The target is an Ecp2 effector protein domain-containing protein from Monosporascus.

Target sequence: MVAFTKSILSLLAIAAFTNAAPTTDADSATVKRQRGVSCFDTDNENERASLSGAVECINYLASLGDTPCSASVGGTAFCNRPGVQITGIADTWQGAVSPCNNVARAAGAILDRCSRPGDNTVKGQNPAWGNGDLLVDIRNLVPIS

Starting minibinder sequence: MKMKEKIIKVIEKNIEKVKDALKRGESLEEALNLFLRLAREEFKDDPDGQYNFRQILNPDMKEKIEKRLEEIKEKISQ

The two are predicted to dock like this:
Amino acid sequence: MVAFTKSILSLLAIAAFTNAAPTTDADSATVKRQRGVSCFDTDNENERASLSGAVECINYLASLGDTPCSASVGGTAFCNRPGVQITGIADTWQGAVSPCNNVARAAGAILDRCSRPGDNTVKGQNPAWGNGDLLVDIRNLVPIS
Amino acid sequence: MKMKEKIIKVIEKNIEKVKDALKRGESLEEALNLFLRLAREEFKDDPDGQYNFRQILNPDMKEKIEKRLEEIKEKISQ
């Protein structure tokens, strides 16, 4: 029998987020504000990412744990799913690296602050958890302008 | 106007921070990294600006930024 005790597997995923950061309605989320989270609510609607795709990317990046997520100043795609790209952008010309789990934490904060409930889309940026030199960007893939 | 003009504007708007770094003897590499941080701050509320800004950060653009920083450094030394 595997019915709702399968929710334990969901709890393991939640435990990973609990281990990560208060990216959900944590005690201090509304007071501390994730510094560096920028929500892009008034701009190109075509570049808003799918919320469900972003969650898939976050779960993937979290599953990579301490695997290095390395980015250049020109940007490096960390995850592509239909309707979303999560991109790392370095603030040093030498590049920047963070554990992929810390990229997932930063992306989770973007979802918490920047998701639009009416259509389940998101667009925003946040530095990687613990590393201000790596900016995490969530948007739909950008056509050549 | 366009991203090249925005790059120069980042330096101009933050010229005193750039001068202070160069007066402290920061290397060109450190000044280049300061530029990236200033650009991120400048575009923090521009959803496409910082993303599109990164797409033009190629070696040719790095050289142009370096040249501008060198010009500022030379004027400080006079």

None of these binders was made or tested, so all structures and binding effects are computed predictions.

## Variant 1: positions 3 and 38

Met3→Glu/Leu38→Phe was predicted to bind more tightly than the starting binder. Neither position, in the binder's first and second helices respectively, held a steady target contact before or after. Elsewhere, binder Arg40 gained a hydrogen bond to the backbone of target Val73, and binder Leu32 stopped packing against target Trp93. Any benefit was probably indirect. This variant became the working design.

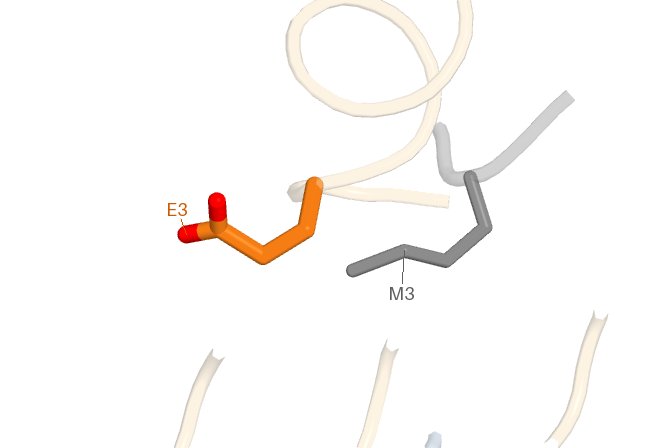
Met3→Glu, with the old binder laid onto the new pose and no target residue close enough to draw; in close-ups, old side chains are gray, new ones orange and target residues blue. Dashes in these pictures mark polar contacts in a single prediction; a bond that most other predictions lack is treated as absent in the text.

## Variant 2: positions 48 and 55

With Asp48→Lys/Gln55→Val, predicted binding was far poorer, and no reliable complex emerged. Asp48, in the binder's third helix, had formed salt bridges with target Lys123 and Arg139, despite lying near the acidic Asp43 and Glu47. Gln55 had only grazed target Gly74. A lysine facing those basic residues would turn attraction into repulsion, making it the likelier cause.

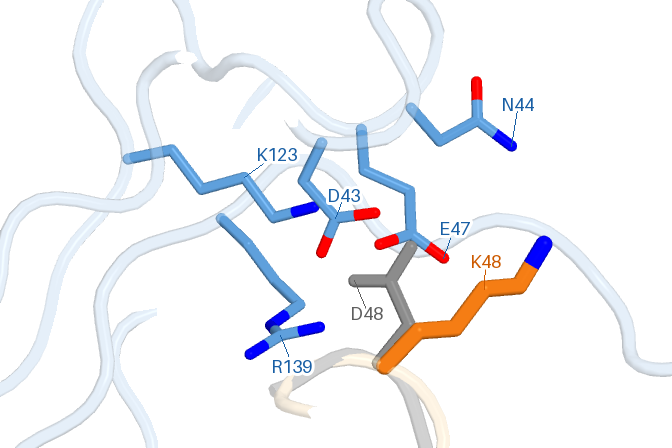
Asp48→Lys with target Asp43, Asn44, Glu47, Lys123 and Arg139.

## Variant 3: positions 33 and 40

Computed affinity after Asn33→Asp/Arg40→Pro stood far below that of the working design. In the binder's second helix, Asn33 had hydrogen-bonded to target Gln94 and the Trp93 backbone, while Arg40 had paired with target Asp91. Asp33 merely brushed Trp93, Pro40 kept no steady contact, and the binder shifted. Aspartate lacks asparagine's hydrogen-bond donor, and proline both removes the charge and tends to disrupt a helix, so either could have been responsible.

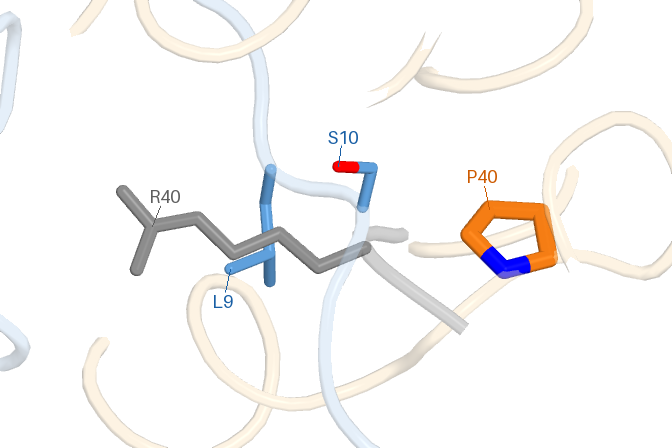
Arg40→Pro with target Leu9 and Ser10, the old binder laid onto the new pose.

## Variant 4: positions 29 and 33

Glu29→Gln/Asn33→Tyr greatly decreased predicted affinity and left the binder without a dependable placement. Both original side chains had reached from the second helix to hydrogen-bond with target Gln94. Glutamine is close to glutamate in shape, whereas tyrosine is much bulkier than asparagine and may not have fitted against the target loop carrying Thr92 and Trp93.

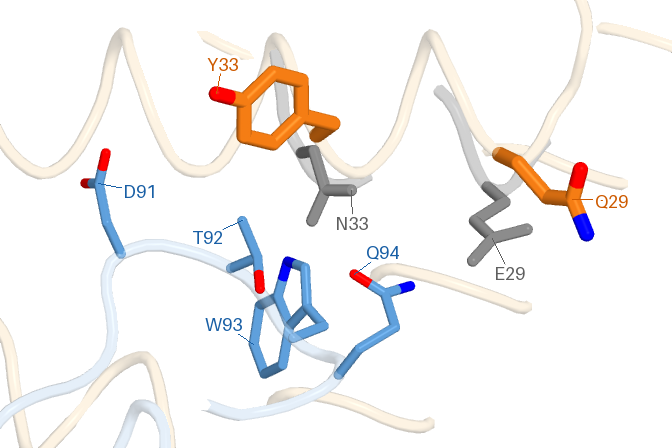
Glu29→Gln/Asn33→Tyr laid onto the earlier pose, with target Asp91, Thr92, Trp93 and Gln94.

## Variant 5: positions 29 and 32

In the Glu29→Asp/Leu32→Lys variant, the modelled interaction was greatly strengthened. The shorter Asp29 gave up the hydrogen bond to target Gln94, as did binder Asn33, which suggested that Gln94 was dispensable. Leu32 had offered target Trp93 a backbone hydrogen bond, whereas Lys32 packed against it. Lysine can suit a tryptophan because its carbon chain lies along the ring while its charge stays solvated.

Binder Arg54 also gained hydrogen bonds to the backbone of target Val73 and Ala90, and binder Glu3 reached target Ile144. The gain could not be assigned to one substitution, and both were carried into the working design.

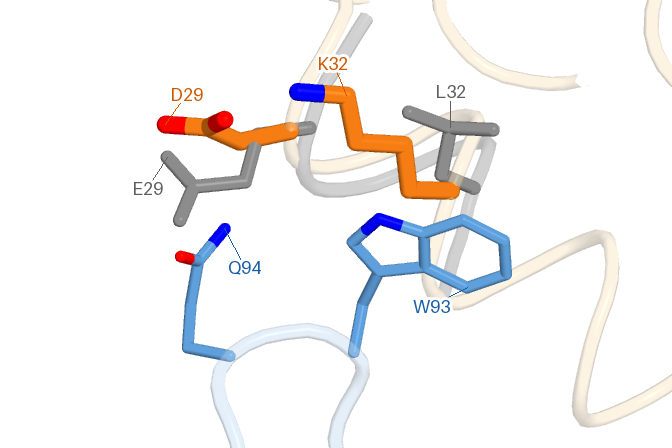
Glu29→Asp/Leu32→Lys with target Trp93 and Gln94.

## Variant 6: positions 2 and 9

One would expect Lys2→Thr/Lys9→Glu to bind about as tightly as the working design. Binder position 2 only skimmed target Ser145 with either side chain, and position 9, in the first helix, had no steady contact. Such peripheral sites apparently tolerated even a charge reversal. The substitutions were not kept.

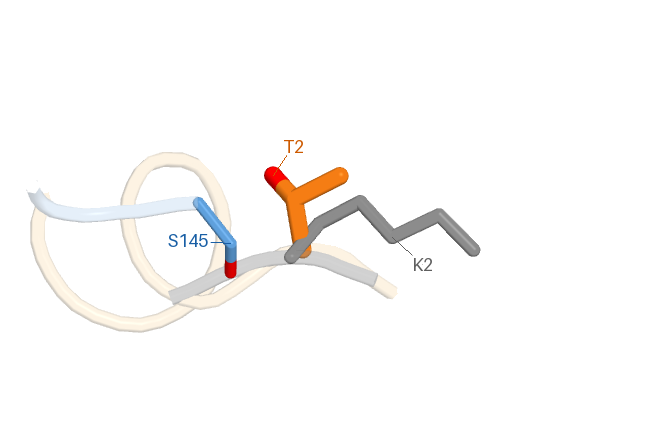
Lys2→Thr with target Ser145.

## Variant 7: positions 4 and 48

Binding was likely to be much poorer with Lys4→Gln/Asp48→Glu. Glu48 retained the salt bridges to target Lys123 and Arg139, so lost charge pairing was not the explanation. Gln4, however, lost the packing that Lys4 had made on target Ile144, and binder Glu3 and Asn52 also left that residue. Loosening around the target's C-terminal tail may have mattered, as may the extra length of glutamate.

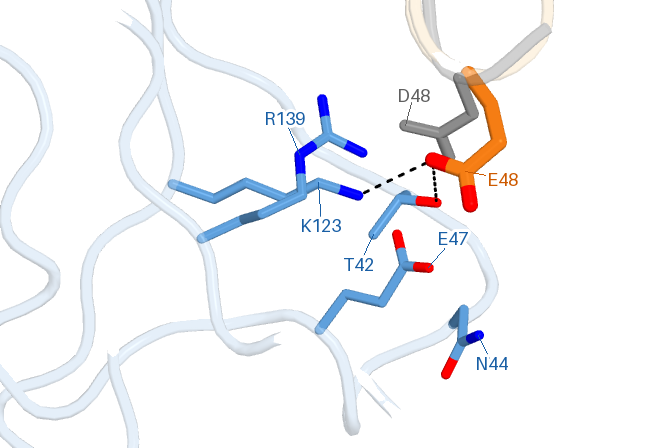
Asp48→Glu with target Thr42, Asn44, Glu47, Lys123 and Arg139.

## Variant 8: positions 4 and 65

Predicted affinity after Lys4→Gly/Ile65→Val lay well below that of the working design. Val65, in the binder's fourth helix, still packed on target Trp93 as isoleucine had, but Gly4 lost the contact with target Ile144. Both replacements of Lys4 had now lost that contact and fared badly, although neither was tried alone. Glycine's flexibility may also have loosened the first helix.

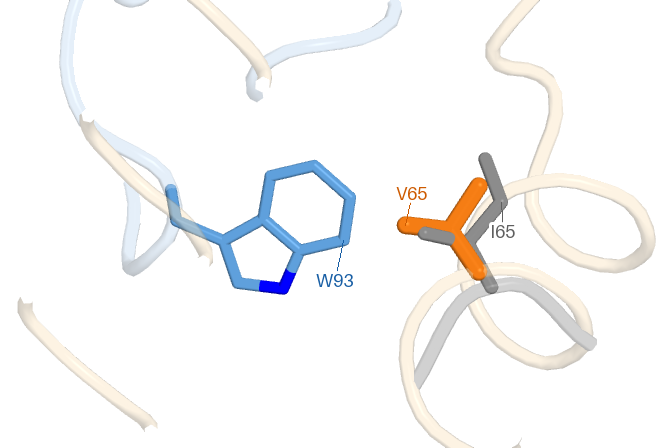
Ile65→Val with target Trp93, the old binder laid onto the new pose.

## Variant 9: positions 54 and 57

Arg54→Met/Leu57→Trp sharply decreased computed affinity. From the binder's third helix, Arg54 had packed on target Gly74 and Ile89, hydrogen-bonded to the Val73 and Ala90 backbone, and formed a salt bridge with Asp91. Methionine preserved the packing but none of the polar bonds. In the following binder loop, Trp57 packed on target Val73, Gly74 and Trp93, where leucine had made little contact, and the binder moved. The added hydrophobic contact apparently could not replace arginine's bonds, or itself displaced the binder.

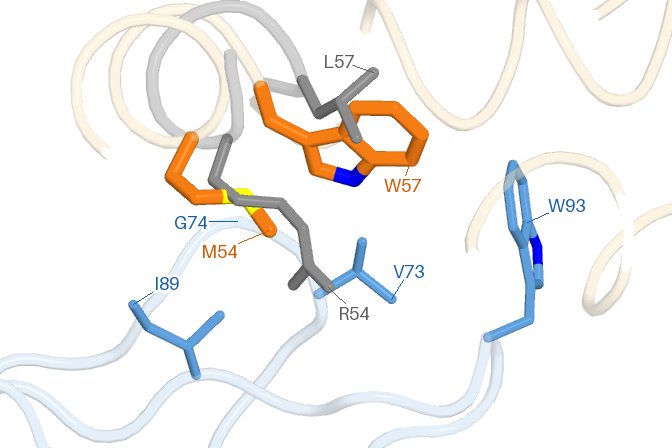
Arg54→Met/Leu57→Trp with target Val73, Gly74, Ile89 and Trp93, the old binder laid onto the new pose.

## Variant 10: positions 32 and 51

In the Lys32→Leu/Tyr51→Phe variant, the predicted interaction was greatly weakened. Phe51, in the third helix, lost tyrosine's hydrogen bond to target Thr87 but packed on that residue and stayed against Ile89, Asp137, Arg139 and Leu141. Leu32 still touched target Trp93. Elsewhere, binder Arg54 lost its salt bridge to target Asp91, and binder Lys62 lost contacts with target Val73 and the Trp93 backbone. This variant alone could not show which substitution had disturbed them.

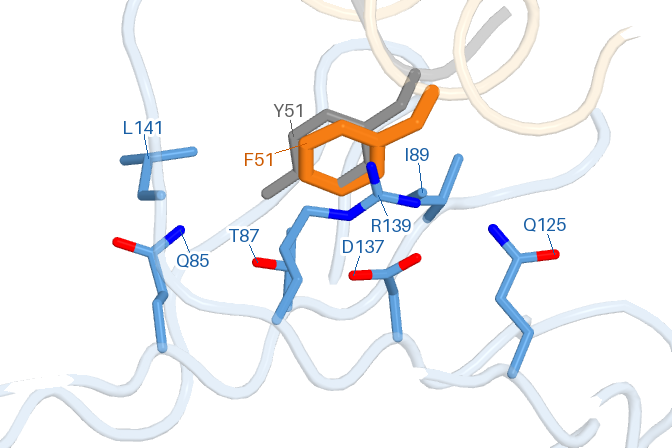
Tyr51→Phe with target Gln85, Thr87, Ile89, Gln125, Asp137, Arg139 and Leu141.

## Variant 11: positions 36 and 65

One would expect Leu36→Gln/Ile65→Phe to bind far more weakly, and its complex could not be modelled with confidence. Leu36, in the second helix, had nestled among target Val73, Thr92 and Trp93, and Ile65 had also packed on Trp93. Glutamine would bring a polar amide into this largely hydrophobic patch, while the larger phenylalanine might crowd the tryptophan.

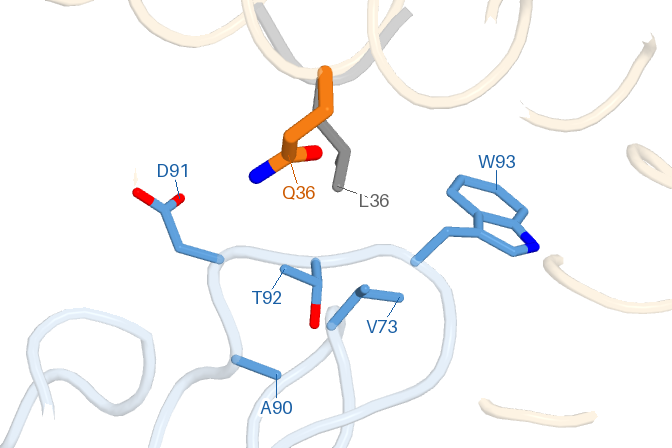
Leu36→Gln laid onto the earlier pose, with target Val73, Ala90, Asp91, Thr92 and Trp93.

## Variant 12: positions 32 and 51

With Lys32→Trp/Tyr51→Glu, binding was likely to be far poorer, and no trustworthy pose was found. Glu51 removed the ring that had covered target Ile89 and Leu141, and would put a negative charge near target Asp137, which neighbouring Arg139 might not offset. Trp32 may also have been too bulky for lysine's place against target Trp93.

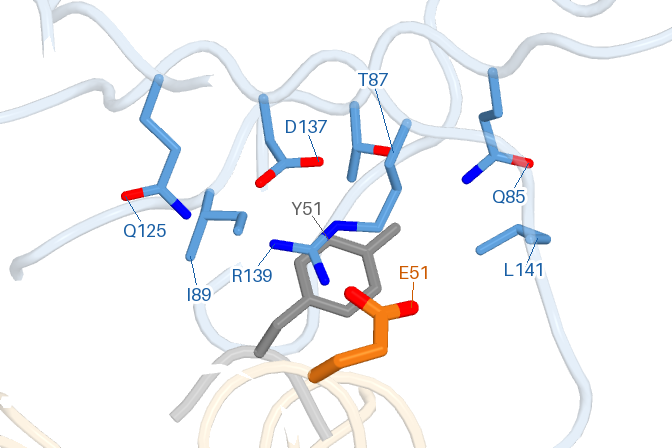
Tyr51→Glu laid onto the earlier pose, with target Gln85, Thr87, Ile89, Gln125, Asp137, Arg139 and Leu141.

## Variant 13: positions 51 and 58

Modelled affinity after Tyr51→Phe/Asn58→Gly stood above that of the working design. Phe51 again traded the hydrogen bond to target Thr87 for packing and kept the ring's other contacts, so the hydroxyl appeared unnecessary. Position 58 had no steady target contact with either residue, though glycine may have eased the turn in that binder loop. Both substitutions joined the working design. In hindsight, Lys32→Leu became the likelier source of the loss in variant 10.

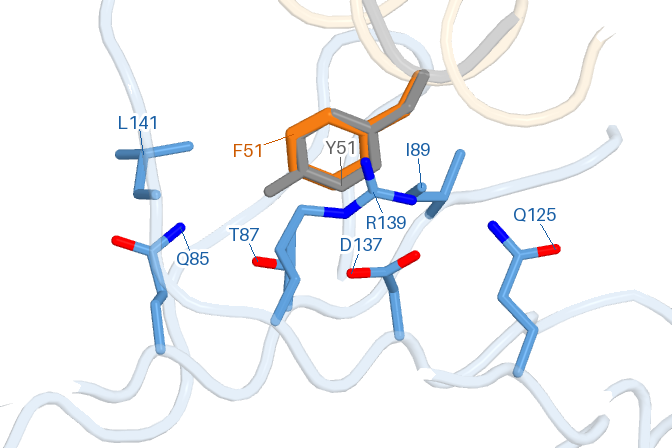
Tyr51→Phe with target Thr87, Ile89, Asp137, Arg139 and Leu141 among the surrounding residues.

## Variant 14: positions 3 and 48

Glu3→Asn/Asp48→Ala decreased predicted affinity by a wide margin. Ala48 could not form salt bridges with target Lys123 and Arg139, and only grazed Asp43. Asn3 made slight contact with target Ile144, against which Glu3 had packed. Removing the repulsion between binder Asp48 and target Glu47 evidently did not make up for these losses.

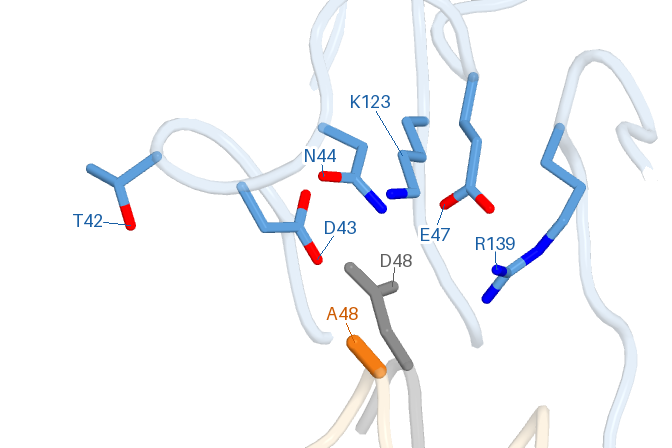
Asp48→Ala with target Thr42, Asp43, Asn44, Glu47, Lys123 and Arg139.

## Variant 15: positions 32 and 40

In the Lys32→Leu/Arg40→Lys variant, the computed interaction was much weakened. Lys40 kept the salt bridge to target Asp91, and Leu32 packed on target Trp93. However, binder Asn33 and Ile65 lost their contacts with Trp93, and binder Lys62 left target Val73. As in variant 10, restoring leucine coincided with lost contacts around the tryptophan, although Lys40 may have contributed.

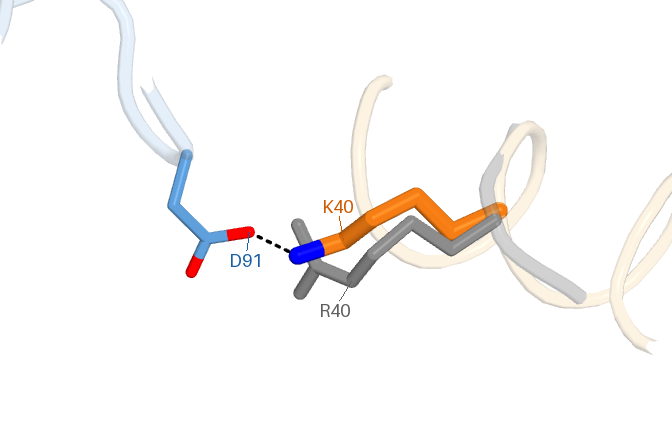
Arg40→Lys with target Asp91.

## Variant 16: positions 32 and 66

One would expect Lys32→Glu/Glu66→Tyr to bind more weakly than the working design. Glu32 packed on target Trp93 and added a hydrogen bond to it. Glu66, in the fourth helix, had made both kinds of contact with Trp93, whereas Tyr66 made no steady contact. The new bond at position 32 seemingly did not compensate for losing Glu66, the lysine's charge, or both.

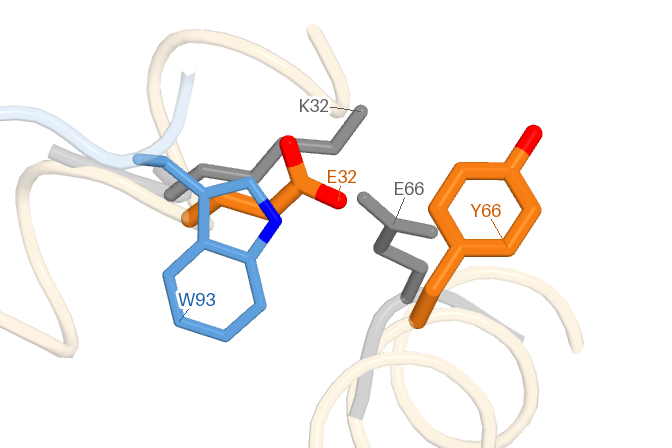
Lys32→Glu/Glu66→Tyr with target Trp93.

## Variant 17: positions 57 and 62

Leu57→Gln/Lys62→Glu was likely to make binding much poorer. Gln57 lost leucine's light contact with target Val73 and Gly74, while Glu62, in the fourth helix, still packed on target Val73 and Trp93. Elsewhere, the salt bridge from binder Arg54 to target Asp91 disappeared, along with the hydrogen bond from binder Glu66 to target Trp93. The charge reversal may have repelled Glu66, but the contacts at the substituted positions did not explain so large a loss.

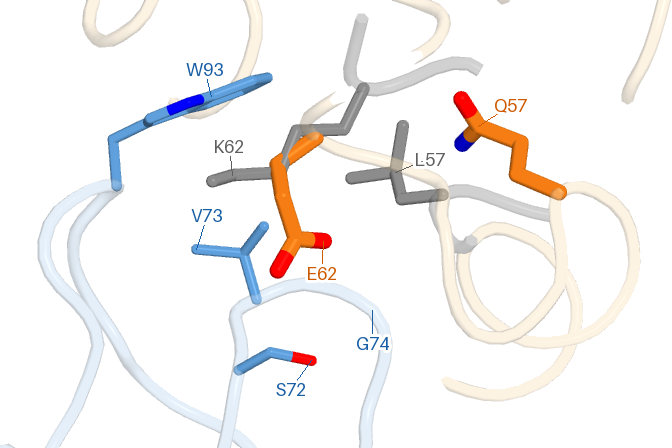
Leu57→Gln/Lys62→Glu with target Ser72, Val73, Gly74 and Trp93.

## The final design and the target's preferences

Variant 13 was the best overall, with a confidently modelled interface and far stronger predicted binding than the starting binder. It carried Met3→Glu/Glu29→Asp/Leu32→Lys/Leu38→Phe/Tyr51→Phe/Asn58→Gly.

Final sequence: MKEKEKIIKVIEKNIEKVKDALKRGESLDEAKNLFLRFAREEFKDDPDGQFNFRQILGPDMKEKIEKRLEEIKEKISQ

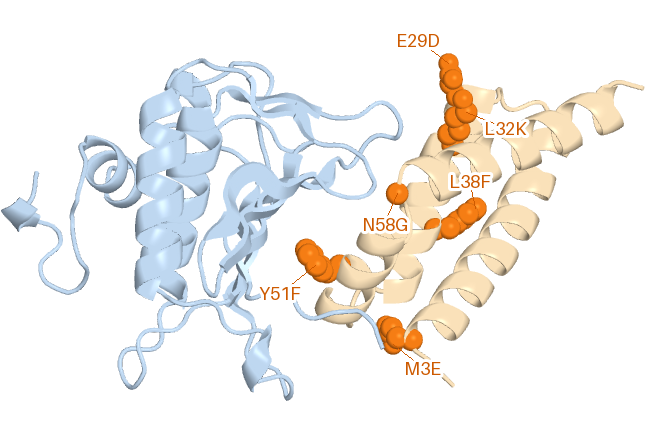
The final complex, with the target pale blue, the binder pale orange and side chains that differ from the start as orange spheres.

Because substitutions came in pairs, preferences at single positions remained inferences. The predictions favored surrounding target Trp93 with hydrophobic binder residues (Phe35, Leu36 and Ile65), long charged ones (Lys32, Lys62 and Glu66), and a small amide at position 33 to bond with its backbone. They favored an aromatic ring at binder position 51 over target Thr87, Ile89 and Leu141, with no need for a hydroxyl.

Among polar contacts, they favored binder Arg40 and Arg54 facing target Asp91, with Arg54 also bonding to the Val73 and Ala90 backbone, and a short acidic side chain at binder position 48 facing target Lys123 and Arg139. Packing on target Ile144, supplied in the final design by binder Glu3, Asn52, Gln55 and Ile56, also appeared worth preserving.

The predictions argued against replacing binder Lys4, Lys32 or Asp48, putting a polar side chain at position 36 or an acid at 51 or 62, adding bulk at 33, and removing either arginine.